# Editing a nanobody against RecX

The target is the regulatory protein RecX from Chloroflexota, possibly a single domain of it. The site is largely helical, with nonpolar residues lying among charged ones and adjoining loops. The binder is a 120-residue nanobody (VHH). All structures and binding effects described here come from computer models of the interface, and none is measured.

Target sequence: MAEANHLEESLPEIIGRKNYVRAVVLAQKLGYPESEIRHMQELALKQMACDYRNGFAVRNLAREWGFSKADLENVLMTALGEYENVSDKKRLRQCYDVKTGKYLTLLQWVKQFLSA

Starting nanobody: QVQLQESGGGLVQPGGSLRLSCAASGLDIRSTLTSWYRQAPGKERELVATTLPFPGFKQYADSVKGRFTISRDNAKNTVSLQMNSLKPEDTAVYYCNLKFLLIRDGDEYWGQGTQVTVSS

A model of the two together, with the target as the first chain:
Amino acid sequence: MAEANHLEESLPEIIGRKNYVRAVVLAQKLGYPESEIRHMQELALKQMACDYRNGFAVRNLAREWGFSKADLENVLMTALGEYENVSDKKRLRQCYDVKTGKYLTLLQWVKQFLSA
Amino acid sequence: QVQLQESGGGLVQPGGSLRLSCAASGLDIRSTLTSWYRQAPGKERELVATTLPFPGFKQYADSVKGRFTISRDNAKNTVSLQMNSLKPEDTAVYYCNLKFLLIRDGDEYWGQGTQVTVSS
């Protein structure tokens, strides 16, 4: 009932909560231009890689959305540069990586991800 | 480092037009929420226009709706504010603001401002 209004999020609201994967899904359903959907897809990939270091999600989404290896490399290297330039440096630090069993900086994580 | 360079301000008669530009370096504007603010003498800074990197979402202060248009040029990494039908009350220093979309809300960047003066 009232929950239906609570569940009907607009694209700006979803973007405001930084849920870019869901933003892509909604934009596709609403018939947004492919170039604009591509920008949302790039944001989603940057987030999944650089905020979450979720390689599984990045590979699956990149495949689903038709990103070539070169496209994905460009997106992730651009994101790495952005994270190096912004004031909040928390995402750059070493974090434990279950797949390799090592502590990796964001740069190291991105490089090992792209080399696989 | 993130840097913003505003341009396009100046002196104009009422009813005239100006186009402000904000060129960004160090941060891709496609990863940002981009806004223009203004501050008139003796007043607090106020939001004028904001846009997402995605199509169609633009918001304007009521006082400028229908007269001002915010736009992006992704190739030039530039955000612009087209200001038409200018009024004396639009006189202010205009500031470009970028907020990085991938990190928490506190990570934003400001230009040094550009003066707009509407004579009368």

Numbering runs sequentially along each chain, not by an antibody scheme. Initially, CDR1 lies near target H39, K46 and E82, CDR2 covers target P12, I15 and M40, and CDR3 extends from target K18 and L43 to Y83 and D88. Each round edits the parent, meaning the best nanobody so far.

## 1. S31N and F100M

Binder S31, in CDR1, hydrogen-bonds to target K46 and E82, while F100, in CDR3, packs against target E82, Y83 and V86. With S31N and F100M, predicted binding is weaker. The pose shifts, N31 finds no steady partner, and M100 makes only a backbone hydrogen bond to target K18. Neighboring CDR1 contacts with target E82 and N85 also disappear. Either edit could be responsible, and the parent stays.

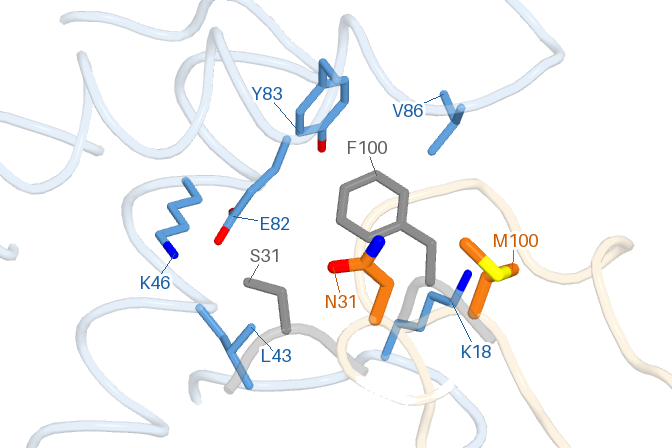
F100M and S31N near target K18, K46, E82, Y83 and V86, with old side chains gray, new ones orange and target residues blue. These views use one predicted model apiece and draw its polar contacts as dashes; the description keeps to bonds found in a majority of the models.

## 2. L102A

Binder L102, in CDR3, sits against target L43, K46, Q47 and Y83. L102A is predicted to destabilize the complex severely and is discarded. No reliable binding orientation emerges. Alanine is probably too short to fill the space that leucine occupies among these side chains.

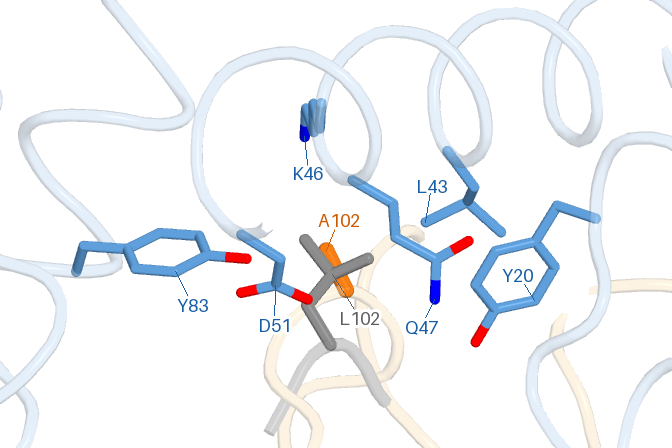
L102A beside target L43, K46, Q47 and Y83.

## 3. D28S and L102A

D28S replaces a CDR1 aspartate that hydrogen-bonds through its backbone to target E82 while holding a like charge near it. L102A again shortens the leucine against target L43 and Y83. The pair is predicted to be damaging and is dropped. The pose remains uncertain, but the loss is smaller than with L102A alone, suggesting that serine at 28 offsets some of it.

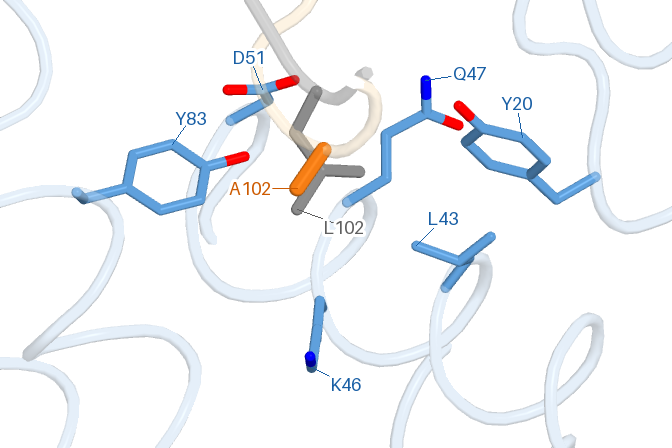
L102A among target Y20, L43, K46, Q47, D51 and Y83.

## 4. L102V and Y109H

L102V trims the same leucine. Y109H replaces a CDR3 tyrosine that rests on target V86 and hydrogen-bonds to the S87 backbone. Predicted binding is much weaker, so the parent is retained. The model cannot place this variant reliably. Both replacements have less reach and may leave gaps, but their effects cannot be separated.

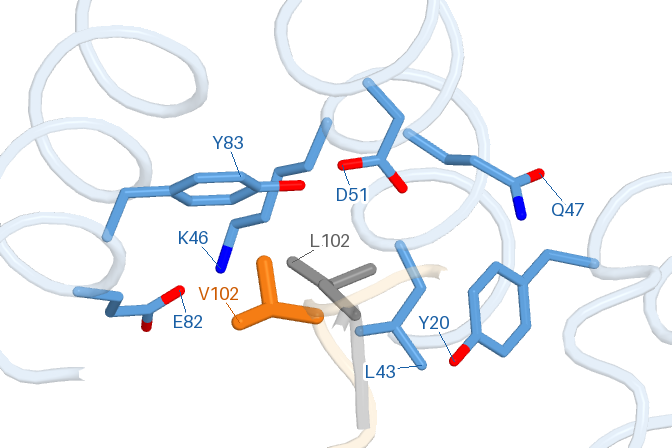
L102V near target L43, K46, Q47 and Y83.

## 5. L52A, F100N and L101W

Binder L52, in CDR2, touches target P12 and I15, F100 covers target E82, Y83 and V86, and the L101 backbone hydrogen-bonds to target K18 and Y20. Together, L52A, F100N and L101W are predicted to be highly damaging and are rejected. No clear pose results. Lost nonpolar surface at 52 and 100, or crowding by tryptophan, could each contribute.

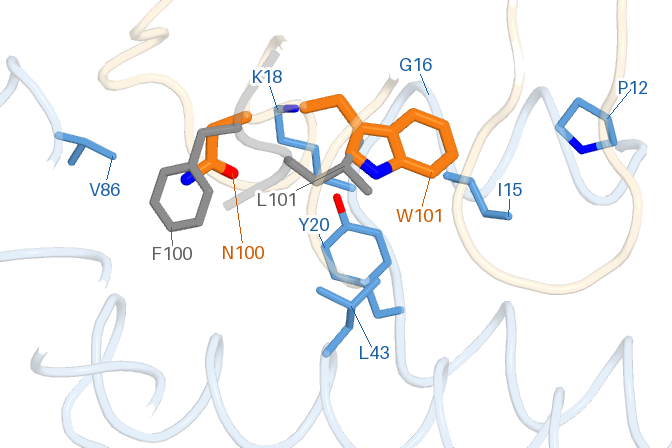
L101W and F100N laid onto the parent's pose, near target I15, K18, Y20, L43 and V86.

## 6. S31D and F54Y

S31D puts a charge on the residue bonded to target K46 and E82. F54Y adds a hydroxyl to the CDR2 ring lying against target I15, H39, M40 and L43. The combination is predicted to destabilize the complex greatly, and the parent stands. The binder's placement is unresolved. A hydroxyl may be costly to bury in this mostly nonpolar patch, though S31D could also account for the loss.

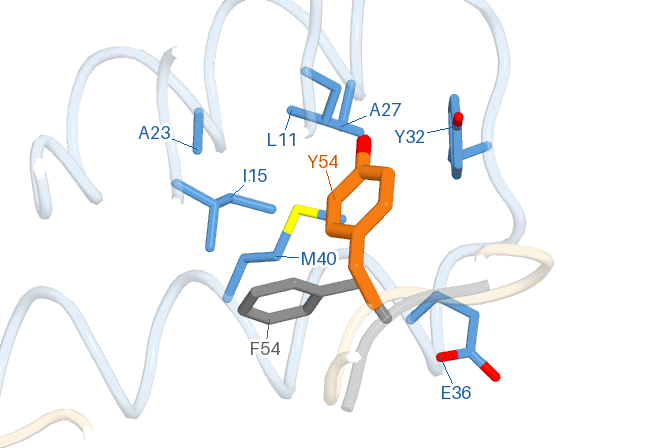
F54Y laid onto the parent's pose, near target L11, I15, Y32, E36 and M40.

## 7. G26F, L27S and L101Q

In CDR1, the G26 backbone hydrogen-bonds to target N85 and L27 touches target E82, while L101 bonds through its backbone to target K18 and Y20. Predicted binding is far weaker with G26F, L27S and L101Q, and none is kept. There is no dependable pose to inspect. Replacing glycine may restrict the loop, and the other edits exchange nonpolar side chains for polar ones.

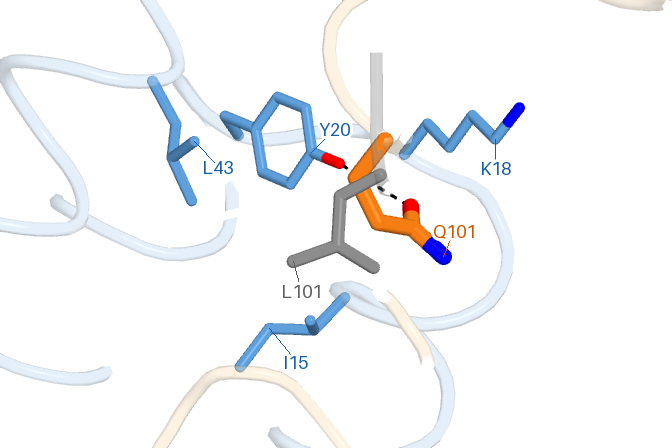
L101Q beside target I15, K18, Y20 and L43.

## 8. G26T and F54E

G26T alters the glycine bonded to target N85, and F54E replaces the ring against target I15, H39, M40 and L43. These edits are predicted to be very damaging and are set aside. The model settles on no clear arrangement. A carboxylate plausibly suits that nonpolar patch poorly, especially near target E36, but threonine's share is unknown.

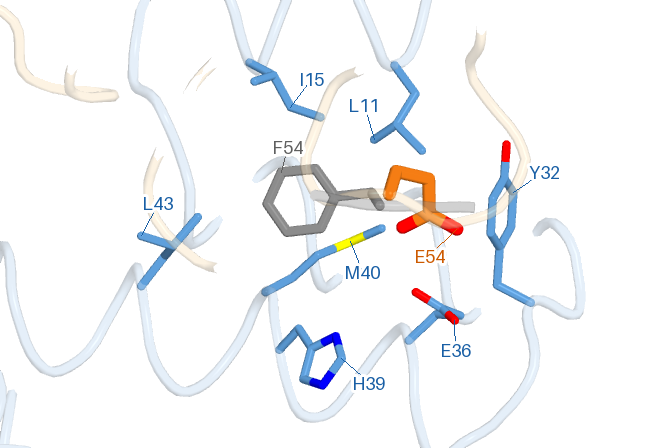
F54E laid onto the parent's pose, near target I15, E36, H39, M40 and L43.

## 9. F57Y and I103L

Binder F57, in CDR2, touches target P12, and I103, in CDR3, lies against target Y83 and D88. F57Y with I103L is predicted to stabilize the complex, and this design becomes the parent. Y57 keeps the proline contact. L103 additionally reaches target R91 and forms backbone hydrogen bonds to target K18 and D51. Elsewhere, binder L101 gains contact with target L43 as F54 loses it. Leucine's more distant branch point may seat CDR3 better, although neither edit is tested alone.

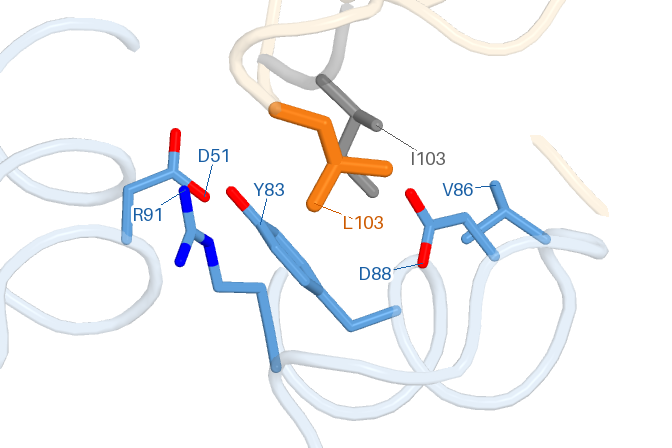
I103L among target D51, Y83, V86, D88 and R91.

## 10. L103F and Y109F

L103F enlarges the side chain against target Y83, D88 and R91. Y109F removes the hydroxyl from the ring on target V86, which also bonds to the S87 backbone. Predicted binding is much weaker, and both edits are dropped. With no trustworthy pose, crowding at 103 and a lost hydrogen bond at 109 both remain possible causes.

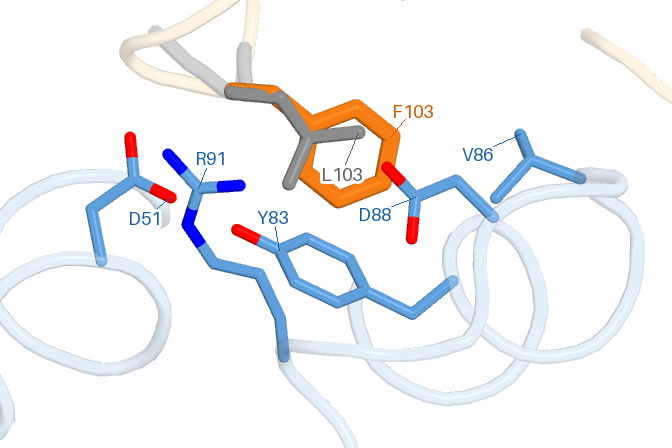
L103F near target D51, Y83, D88 and R91.

## 11. S31D

S31D is now the sole edit, replacing the serine bonded to target K46 and E82. It is predicted to destabilize the complex sharply and is not adopted. No convincing pose is found. Aspartate here faces both a positive and a negative neighbor, so its effect may depend on exact loop placement, with repulsion perhaps prevailing in this parent.

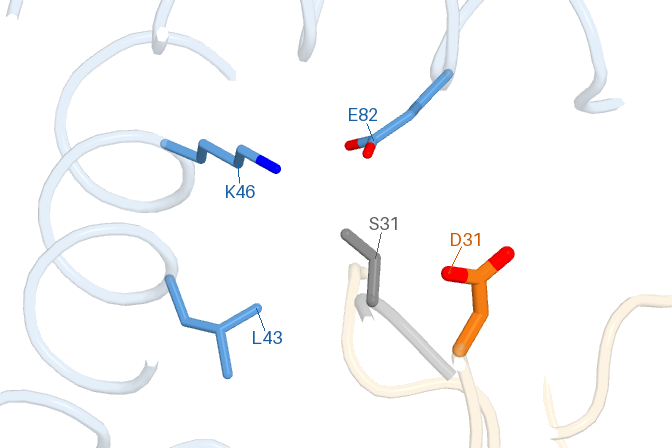
S31D beside target L43, K46 and E82.

## 12. S31G, L101F and Y109W

Binder S31 bonds to target K46 and E82, L101 touches target L43 and bonds through its backbone to Y20, and Y109 engages target V86 and S87. S31G, L101F and Y109W together are predicted to be severely damaging, leaving the parent in place. The orientation is undetermined. Two hydroxyls are lost and two side chains grow, so no single cause stands out.

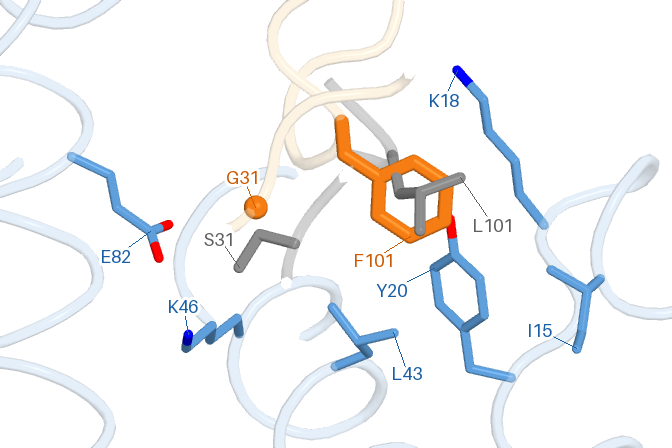
L101F and S31G near target K18, Y20, L43, K46 and E82.

## 13. L102A and R104P

L102A shortens the leucine against target L43, K46, Q47 and Y83, whose backbone now also bonds to K18. R104P replaces a CDR3 arginine that only grazes target K18 and Y52. Predicted binding is far weaker, and the pair is rejected. No firm pose emerges. Losing the leucine may suffice, as in round 2, leaving proline's effect unclear.

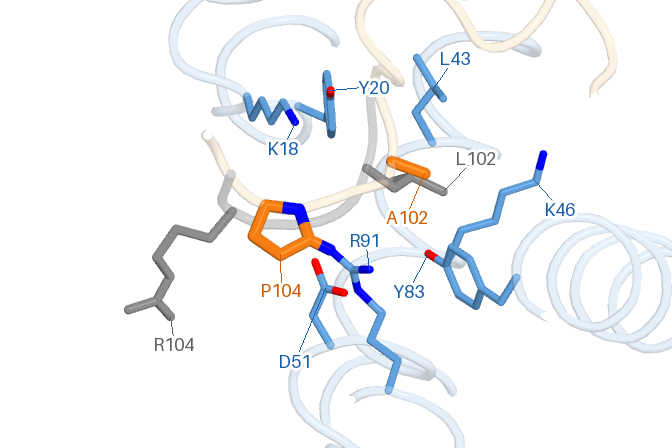
L102A and R104P near target K18, L43, K46, Y83 and R91.

## 14. S31D, L33E and P55G

Binder S31 bonds to target K46 and E82, L33 in CDR1 has no steady target contact, and P55 in CDR2 rests on target E36. The combination of S31D, L33E and P55G is predicted to be advantageous and becomes the parent.

D31 forms a salt bridge with target K46 and packs against L43 and E82, despite sharing the latter's charge. The G55 backbone hydrogen-bonds to target E36, while E33 stays out of steady contact. Binder F54 regains target L43 as L101 loses it, and L103 loses its bond to target D51. Because S31D alone is unfavorable in round 11, one or both companions evidently change its setting. Glycine's flexibility may let the loops settle differently, but this is not isolated.

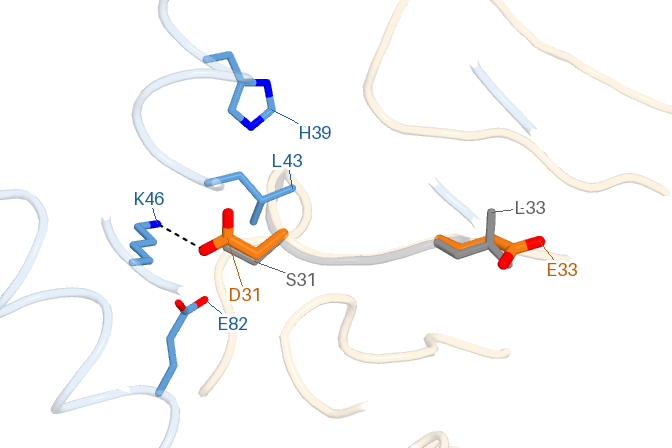
S31D and L33E with target H39, L43, K46 and E82.

## 15. Y57N and F100Q

Binder Y57 now touches target L11 and P12 and hydrogen-bonds to Y32, while F100 covers target E82, Y83 and V86. Y57N with F100Q is predicted to destabilize the complex greatly, so neither is carried forward. The pose is unreliable. Both edits trade an aromatic ring for a polar amide, probably sacrificing packing.

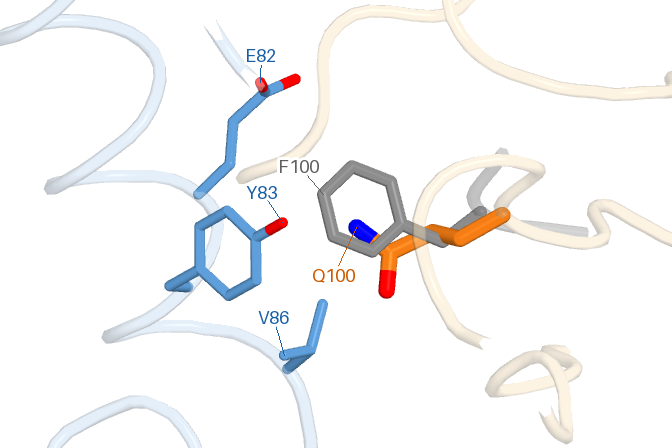
F100Q laid onto the parent's pose, beside target E82, Y83 and V86.

## 16. R30H

Binder R30, in CDR1, lies against target H39 and hydrogen-bonds to it through the backbone. R30H makes predicted binding much weaker and is discarded. The variant cannot be positioned with confidence. Shorter and mostly neutral, histidine may match neither arginine's packing nor its attraction to nearby target E42.

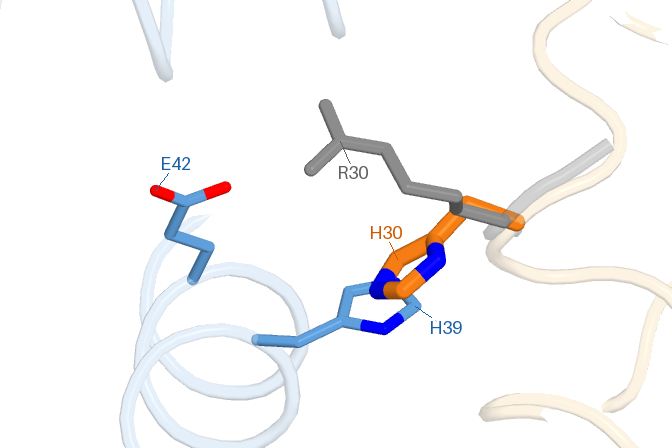
R30H laid onto the parent's pose, beside target H39 and E42.

## 17. D28S

D28S, here on its own, replaces the aspartate whose backbone bonds to target E82. Predicted binding is stronger, and the variant becomes the parent. S28 has no steady target contact, but binder D31 gains a hydrogen bond to target H39 and the F100 backbone gains one to K18. Binder Q1 and V2 lose contact with target N85, and R30 approaches the like-charged target K46. The benefit seems indirect: removing a negative charge near binder D31 and target E82 may let CDR1 settle more favorably.

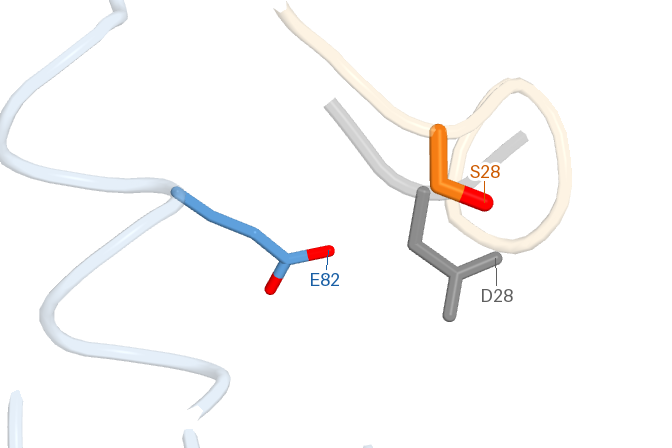
D28S beside target E82.

## 18. Y57G

Y57G removes the ring resting on target P12. The edit is predicted to be damaging, and the parent is kept. G57 has no steady contact, and binder Y109 loses its packing on target V86. A new backbone hydrogen bond from binder G55 to target Y32 apparently fails to compensate for the lost packing.

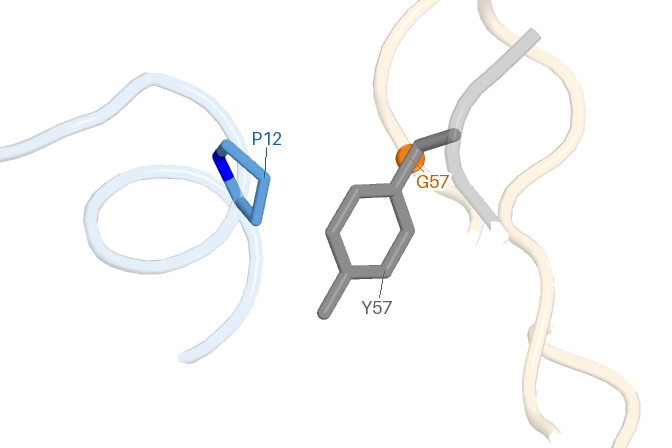
Y57G beside target P12.

## The resulting design

The best design comes from round 17 and carries D28S, S31D, L33E, P55G, F57Y and I103L. Its predicted binding is much stronger than that of the starting nanobody, and its interface is modelled with confidence.

Final nanobody: QVQLQESGGGLVQPGGSLRLSCAASGLSIRDTETSWYRQAPGKERELVATTLPFGGYKQYADSVKGRFTISRDNAKNTVSLQMNSLKPEDTAVYYCNLKFLLLRDGDEYWGQGTQVTVSS

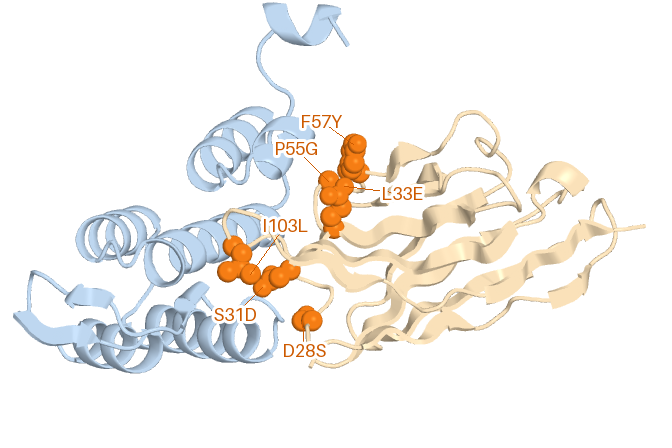
The final complex, with the target pale blue, the binder pale orange and side chains that differ from the start shown as orange spheres.

## What the predictions favor

The predictions favor nonpolar packing framed by well-placed polar contacts. Single edits support leucine at binder 102, against target L43, K46, Q47 and Y83, and an aromatic ring at 57, over target P12. They also support arginine at 30, which in the final model touches target H39 and pairs with E42, and serine over aspartate at 28.

Evidence elsewhere comes from combined edits. The favored design has L52 and F54 on the patch around target I15, F100 and L103 around target Y83, and Y109 at target V86 and S87. Backbone hydrogen bonds link CDR3 to target K18, Y20 and D51. Aspartate at binder 31 pairs with target K46, but is favored only in the company of L33E and P55G.

The changes to avoid are shrinking binder 102, removing the ring at 57, placing histidine at 30 and introducing D31 alone. More tentatively, the predictions disfavor polar replacements at 54 and 100, bulky rings at 101 and 103, and replacing G26 or Y109.